A nanobody against a Bacteroidota carrier domain

The nanobody covers a patch of short helices and loops on a carrier domain-containing protein from a Bacteroidota bacterium, where aromatic and aliphatic side chains lie among acidic ones. Every structure and binding outcome here is a computed estimate, and none has been measured.

Target sequence: MSDKLKIEEALFAYVKENTYKETDSLTADTMLFVEGIFDSMGFALLLDHLEEAFGVSPDDDDLVEENFESINAIVAFIEKKRLSDS

Starting nanobody: DVQLQESGGGLVQAGGSLRLSCAASGSLDRAFEVGWWRQAPGKEREFVARITRSGRTDLADSVKGRFTISIDSAENTLALQMNRLKPEDTAVYYCFAFRLLEYWGQGTQVTVSS

Numbering is sequential along each chain and follows no antibody scheme. Substitutions are always in the binder. Each design is made from the best so far, called the reference, and compared with it.

1. Problem: In CDR1, binder E33 hydrogen-bonds to target S40, including its backbone, and lies near the like-charged D39. In CDR3, L101 rests on target L63. What are E to I at position 33 and L to G at position 101 likely to do to binding? Solution: Likely diminish it greatly. The model finds no reliable placement. Isoleucine cannot make those side-chain hydrogen bonds and glycine has no side chain to pack, so either may be responsible.

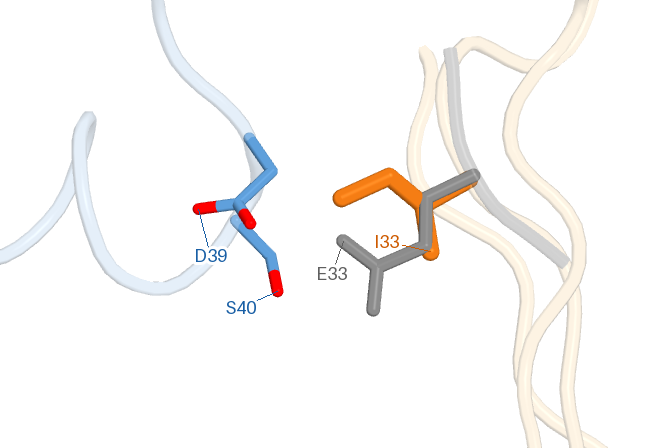
E to I at position 33, overlaid on the reference pose near target D39 and S40, with the old side chain gray, the new one orange and target residues blue. In every panel, a dashed line is a polar contact in that particular model; the text counts only contacts that most of the models share.

2. Problem: Binder F32, in CDR1, lies against target F33, V34 and E65, while binder E33 bonds to target S40. Rank F to L at position 32 plus E to K at position 33 against the reference: which binds more strongly? Solution: The reference, by a wide predicted margin. The variant's position is uncertain. Lysine might seem to suit target D39, but any benefit is presumably outweighed by losing the ring, the hydrogen-bond acceptor or both.

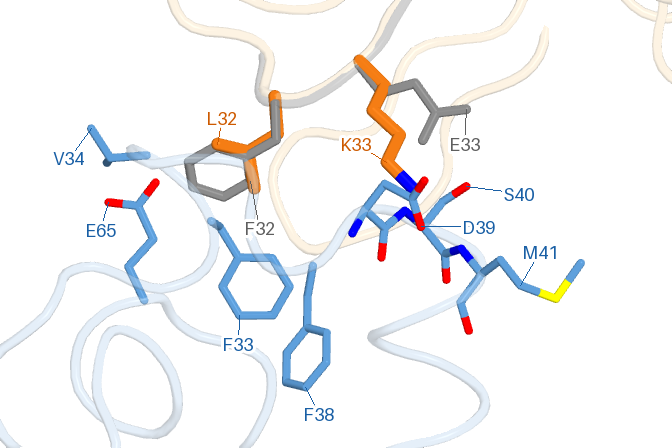
Substitutions to L32 and K33, overlaid on the reference pose near target F33, V34, D39, S40 and E65.

3. Problem: Binder F98, in CDR3, nestles against target F33, D39, S40 and F43. Should I expect F to N at position 98 to leave binding intact, or change it? Solution: Expect a large change for the worse. No dependable complex emerges. A small polar amide probably cannot replace a ring beside the target's phenylalanines.

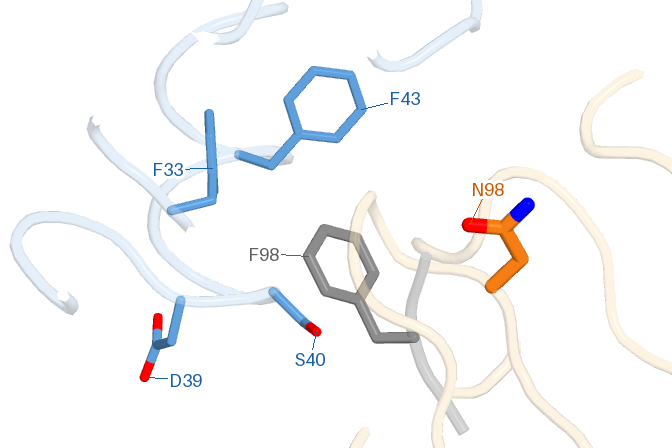
F to N at position 98, with target F33, D39, S40 and F43.

4. Problem: Binder F96, in CDR3, touches target S40, and F98 meets target F33, D39, S40 and F43. Would ordering F to D at position 96 with F to W at position 98 give me a better binder? Solution: No, a worse one is predicted. W98 keeps the same partners and binder E33 now also packs against S40, but D96 makes no lasting contact. Tryptophan seems to fit, though the cost could come from its bulk or from aspartate's charge near an acidic surface.

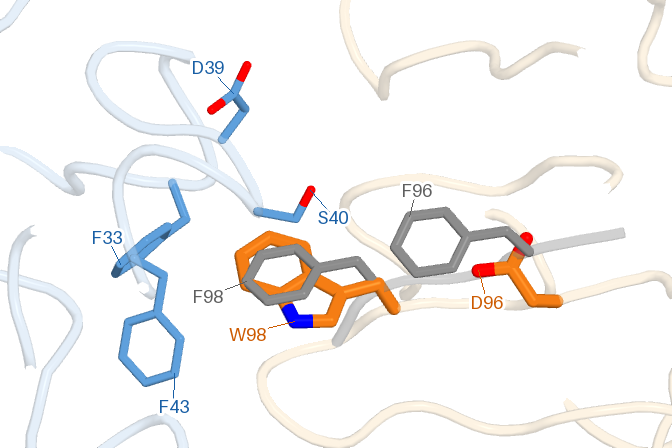
Substitutions to D96 and W98, with target F33, D39, S40 and F43.

5. Problem: Binder F98 sits by target F33 and F43, and L101 by target L63. What are F to H at position 98 and L to V at position 101 likely to do to binding? Solution: Likely weaken it severely. The model cannot seat the binder with confidence. Histidine is more polar than phenylalanine and valine shorter than leucine, and this pair does not separate their effects.

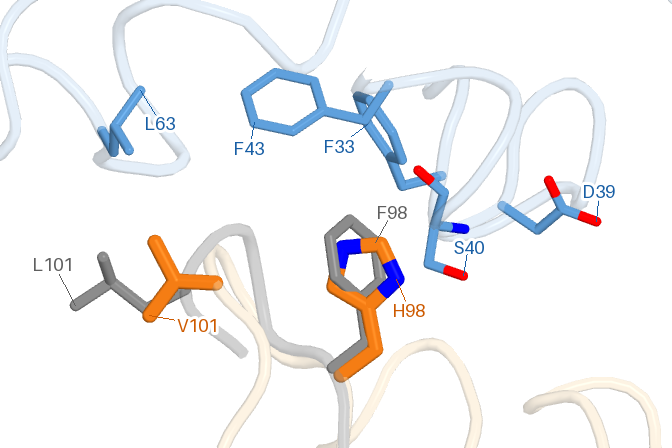
Substitutions to H98 and V101, overlaid on the reference pose near target F33, F43 and L63.

6. Problem: Take F to H at position 98 alone, replacing the ring that meets target F33, D39, S40 and F43. Which ranks higher, variant or reference? Solution: The reference is predicted to bind far more strongly. Again no trustworthy pose appears, so histidine suffices for the loss. The site seems to need a large hydrophobic face, which this smaller, polar ring lacks.

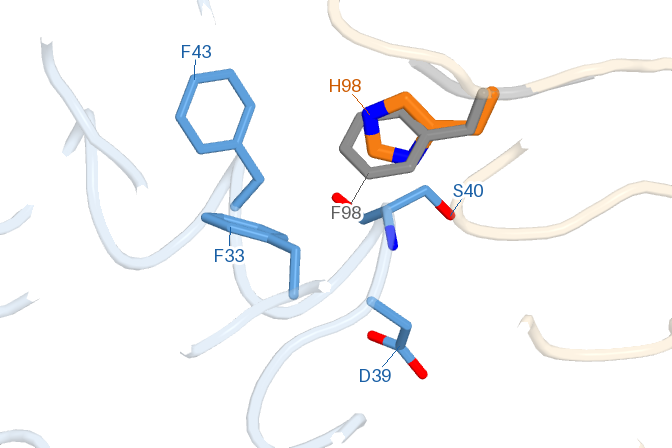
F to H at position 98, overlaid on the reference pose near target F33, D39, S40 and F43.

7. Problem: Binder F32 covers target F33, V34 and E65. Should I expect F to K at position 32 to preserve binding, or alter it? Solution: Expect it to become much worse. The binder has no clear placement. Lysine could in principle pair with E65, but a flexible, charged chain is probably poor cover for F33 and V34.

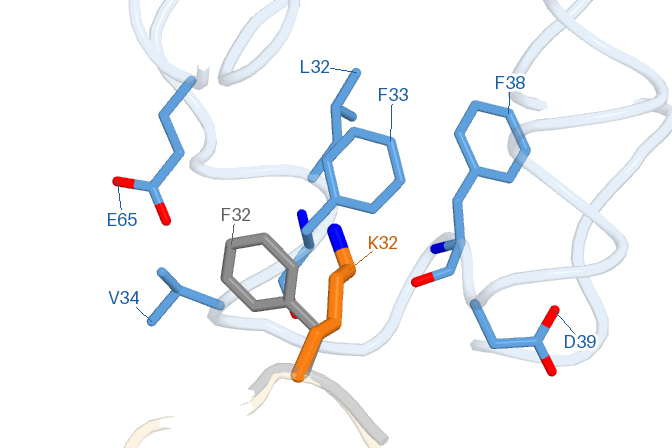
F to K at position 32, overlaid on the reference pose near target F33, V34 and E65.

8. Problem: Binder L101 leans on target L63. Would ordering L to R at position 101 give me a better binder? Solution: Yes, the prediction is better, and this design becomes the reference. R101 keeps the L63 contact and adds a hydrogen bond to the backbone of target D60. Its long stem probably stands in for leucine while its positive tip suits the acidic surroundings. The gain comes despite binder R56 now lying near the like-charged target K21.

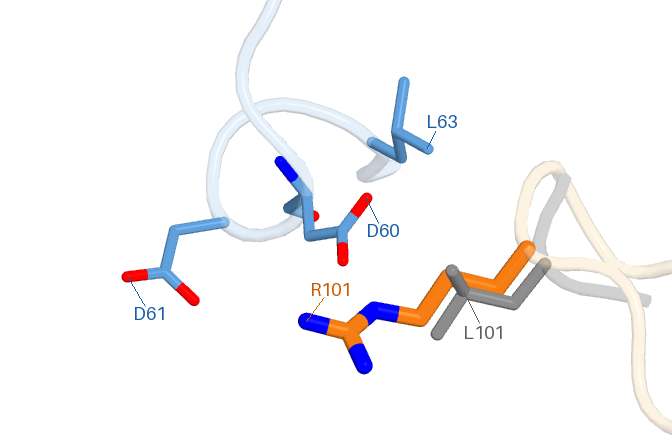
L to R at position 101, with target D60, D61 and L63.

9. Problem: Binder R53, in CDR2, grazes target V34, and F98 lies against target F33, D39, S40 and F43. What are R to N at position 53 and F to L at position 98 likely to do to binding? Solution: Likely reduce it sharply. No convincing pose is found. Leucine is hydrophobic but lacks a flat ring, which makes it the likelier cause, although the substitution at 53 may contribute.

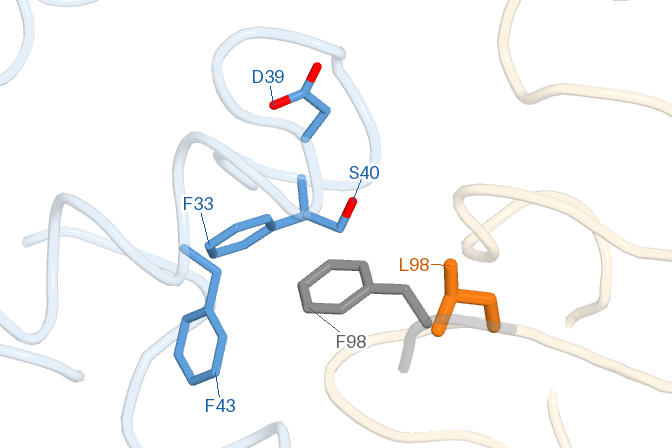
F to L at position 98, with target F33, D39, S40 and F43.

10. Problem: Binder E33 hydrogen-bonds to target S40 and its backbone, close to D39. How does E to D at position 33 rank against the reference? Solution: The reference appears stronger. D33 still bonds to S40 but loses the backbone bond, and stays near the negative D39. Binder R56 also leaves target K21. With charge unchanged, glutamate's extra reach is probably what matters.

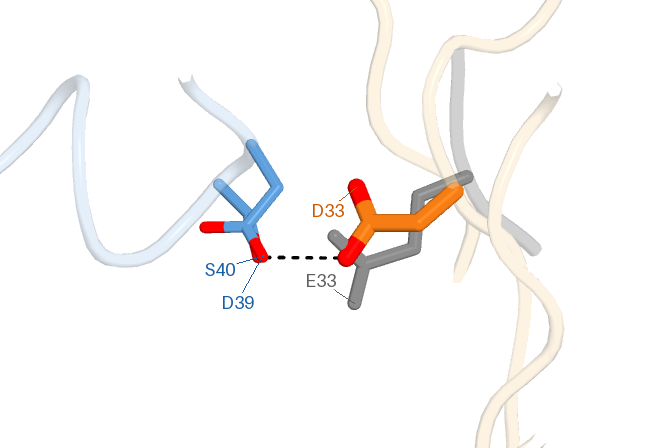
E to D at position 33, with target D39 and S40.

11. Problem: In this reference, binder F32 touches target F33 and E65, and F98 touches target F33, D39, S40 and F43. Should I expect F to L at both positions 32 and 98 to leave binding intact? Solution: No, expect it to suffer badly. The model settles on no firm arrangement. Hydrophobicity alone seems insufficient around target F33, though the loss cannot be assigned to either ring.

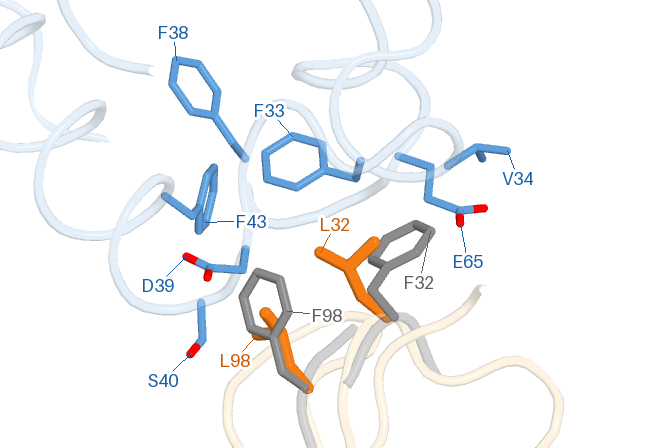
Substitutions to L32 and L98, overlaid on the reference pose near target F33, D39, S40, F43 and E65.

12. Problem: Binder L100, in CDR3, sits among target F33, F43, L63, V64, E65 and F68. Would ordering L to V at position 100 give me a better binder? Solution: No, it is predicted to be worse. V100 loses F33 and keeps the rest. Binder R101 gains a salt bridge to target D60, but that apparently cannot make up for a less well filled pocket.

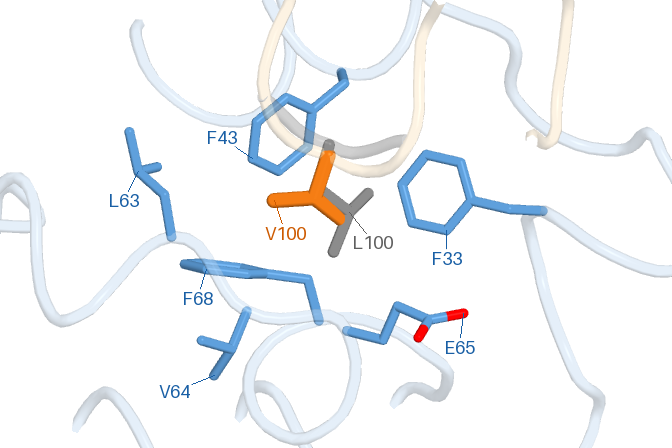
L to V at position 100, with target F33, F43, L63, V64, E65 and F68.

13. Problem: Binder R101 bonds to the backbone of target D60 and rests on L63. What is R to G at position 101 likely to do to binding? Solution: Likely diminish it a great deal. G101 holds no stable contact. Binder F96 also loses target S40 and L100 loses L63, while F32 and R53 settle onto V34. Glycine probably both removes an anchor and loosens CDR3.

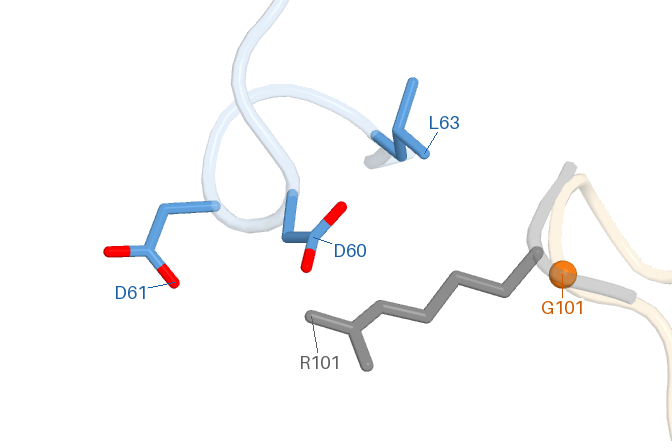
R to G at position 101, with target D60, D61 and L63.

14. Problem: Binder L100 contacts target F33, F43, L63, V64, E65 and F68, while E102 in CDR3 has no regular partner. Rank L to Y at position 100 plus E to Q at position 102 against the reference: which binds more strongly? Solution: The variant appears stronger and becomes the reference. Y100 keeps those partners except L63, Q102 stays clear of the target, and binder F32 trades target E65 for V34. Tyrosine may fill the aromatic pocket better, and glutamine may ease repulsion from an acidic target, but neither is tested alone.

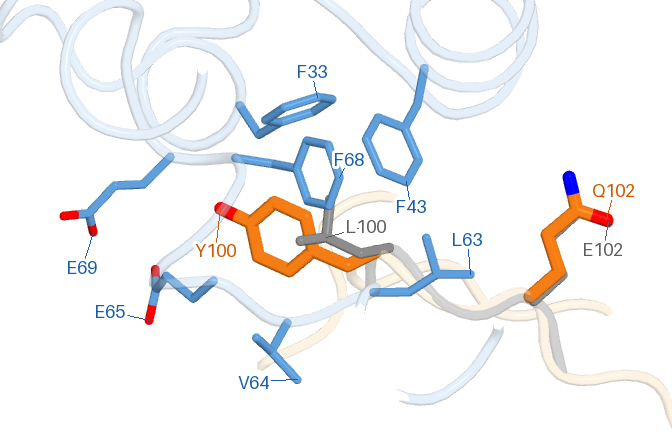
Substitutions to Y100 and Q102, with target F33, F43, L63, V64, E65, F68 and E69.

15. Problem: Binder R101 now forms a salt bridge with target D60, besides bonding to its backbone and touching L63. With Y100 and Q102 present, should I expect R to G at position 101 to leave binding intact, or change it? Solution: Expect a steep decline. G101 only brushes L63, and the links to D60 are gone. The neighboring substitutions apparently cannot replace this anchor.

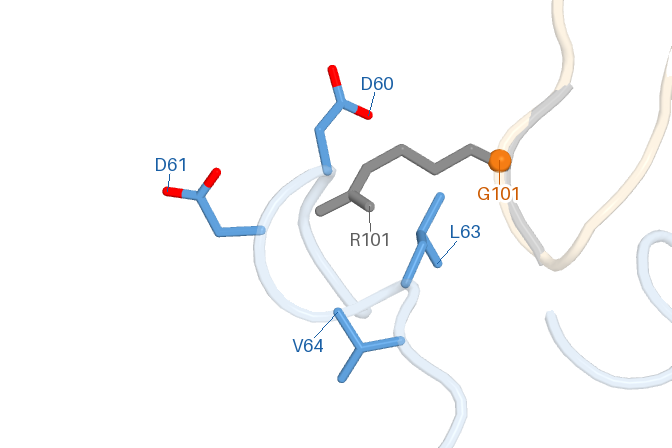
R to G at position 101, with target D60, D61, L63 and V64.

16. Problem: Binder R56, in CDR2, skims target Y20, and F96 lies on target S40. Would ordering R to L at position 56 with F to L at position 96 give me a better binder? Solution: No, a far worse one is predicted. L56 still skims Y20, while L96 no longer holds S40. The lost ring or lost positive charge may matter, but these small contact changes do not explain so large a drop.

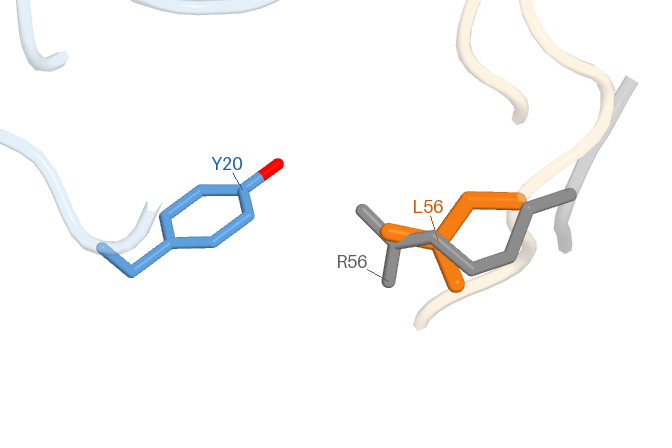
R to L at position 56, with target Y20.

The best overall is design 14, which carries Y100, R101 and Q102. It is predicted to bind far better than the starting nanobody, with moderate confidence in the modelled interface.

Final nanobody: DVQLQESGGGLVQAGGSLRLSCAASGSLDRAFEVGWWRQAPGKEREFVARITRSGRTDLADSVKGRFTISIDSAENTLALQMNRLKPEDTAVYYCFAFRYRQYWGQGTQVTVSS

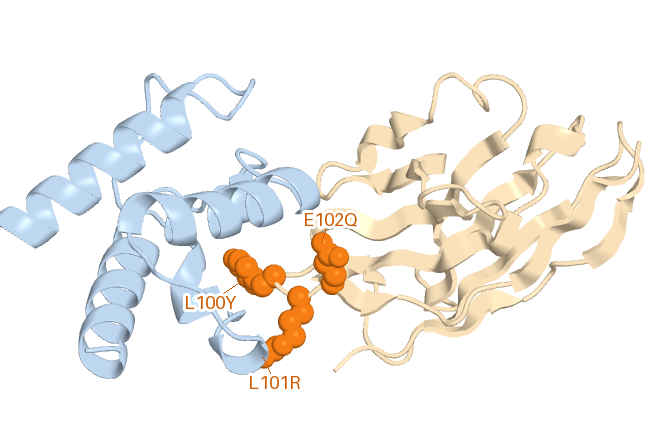
The final complex, with the target pale blue, the binder pale orange and side chains that differ from the start as orange spheres.

For this target, the predictions favor aromatic cover for the hydrophobic patch: binder F32 on target F33 and V34, F98 against F33 and F43, and Y100 (tested only with Q102) among F33, F43, V64 and F68. Target S40 is best met by binder E33, long enough to reach its backbone, and probably by F96. Around the acidic rim they favor arginine, above all binder R101 on target D60 and L63. The final model also pairs binder R50 with target D39 and R99 with E65, though neither is varied.

The predictions argue against small polar residues at binder position 98, lysine at 32, shortening the side chain at 33 or 100, and glycine at 101. Leucine in place of the interface phenylalanines also fares poorly, although it is only ever tried alongside another substitution.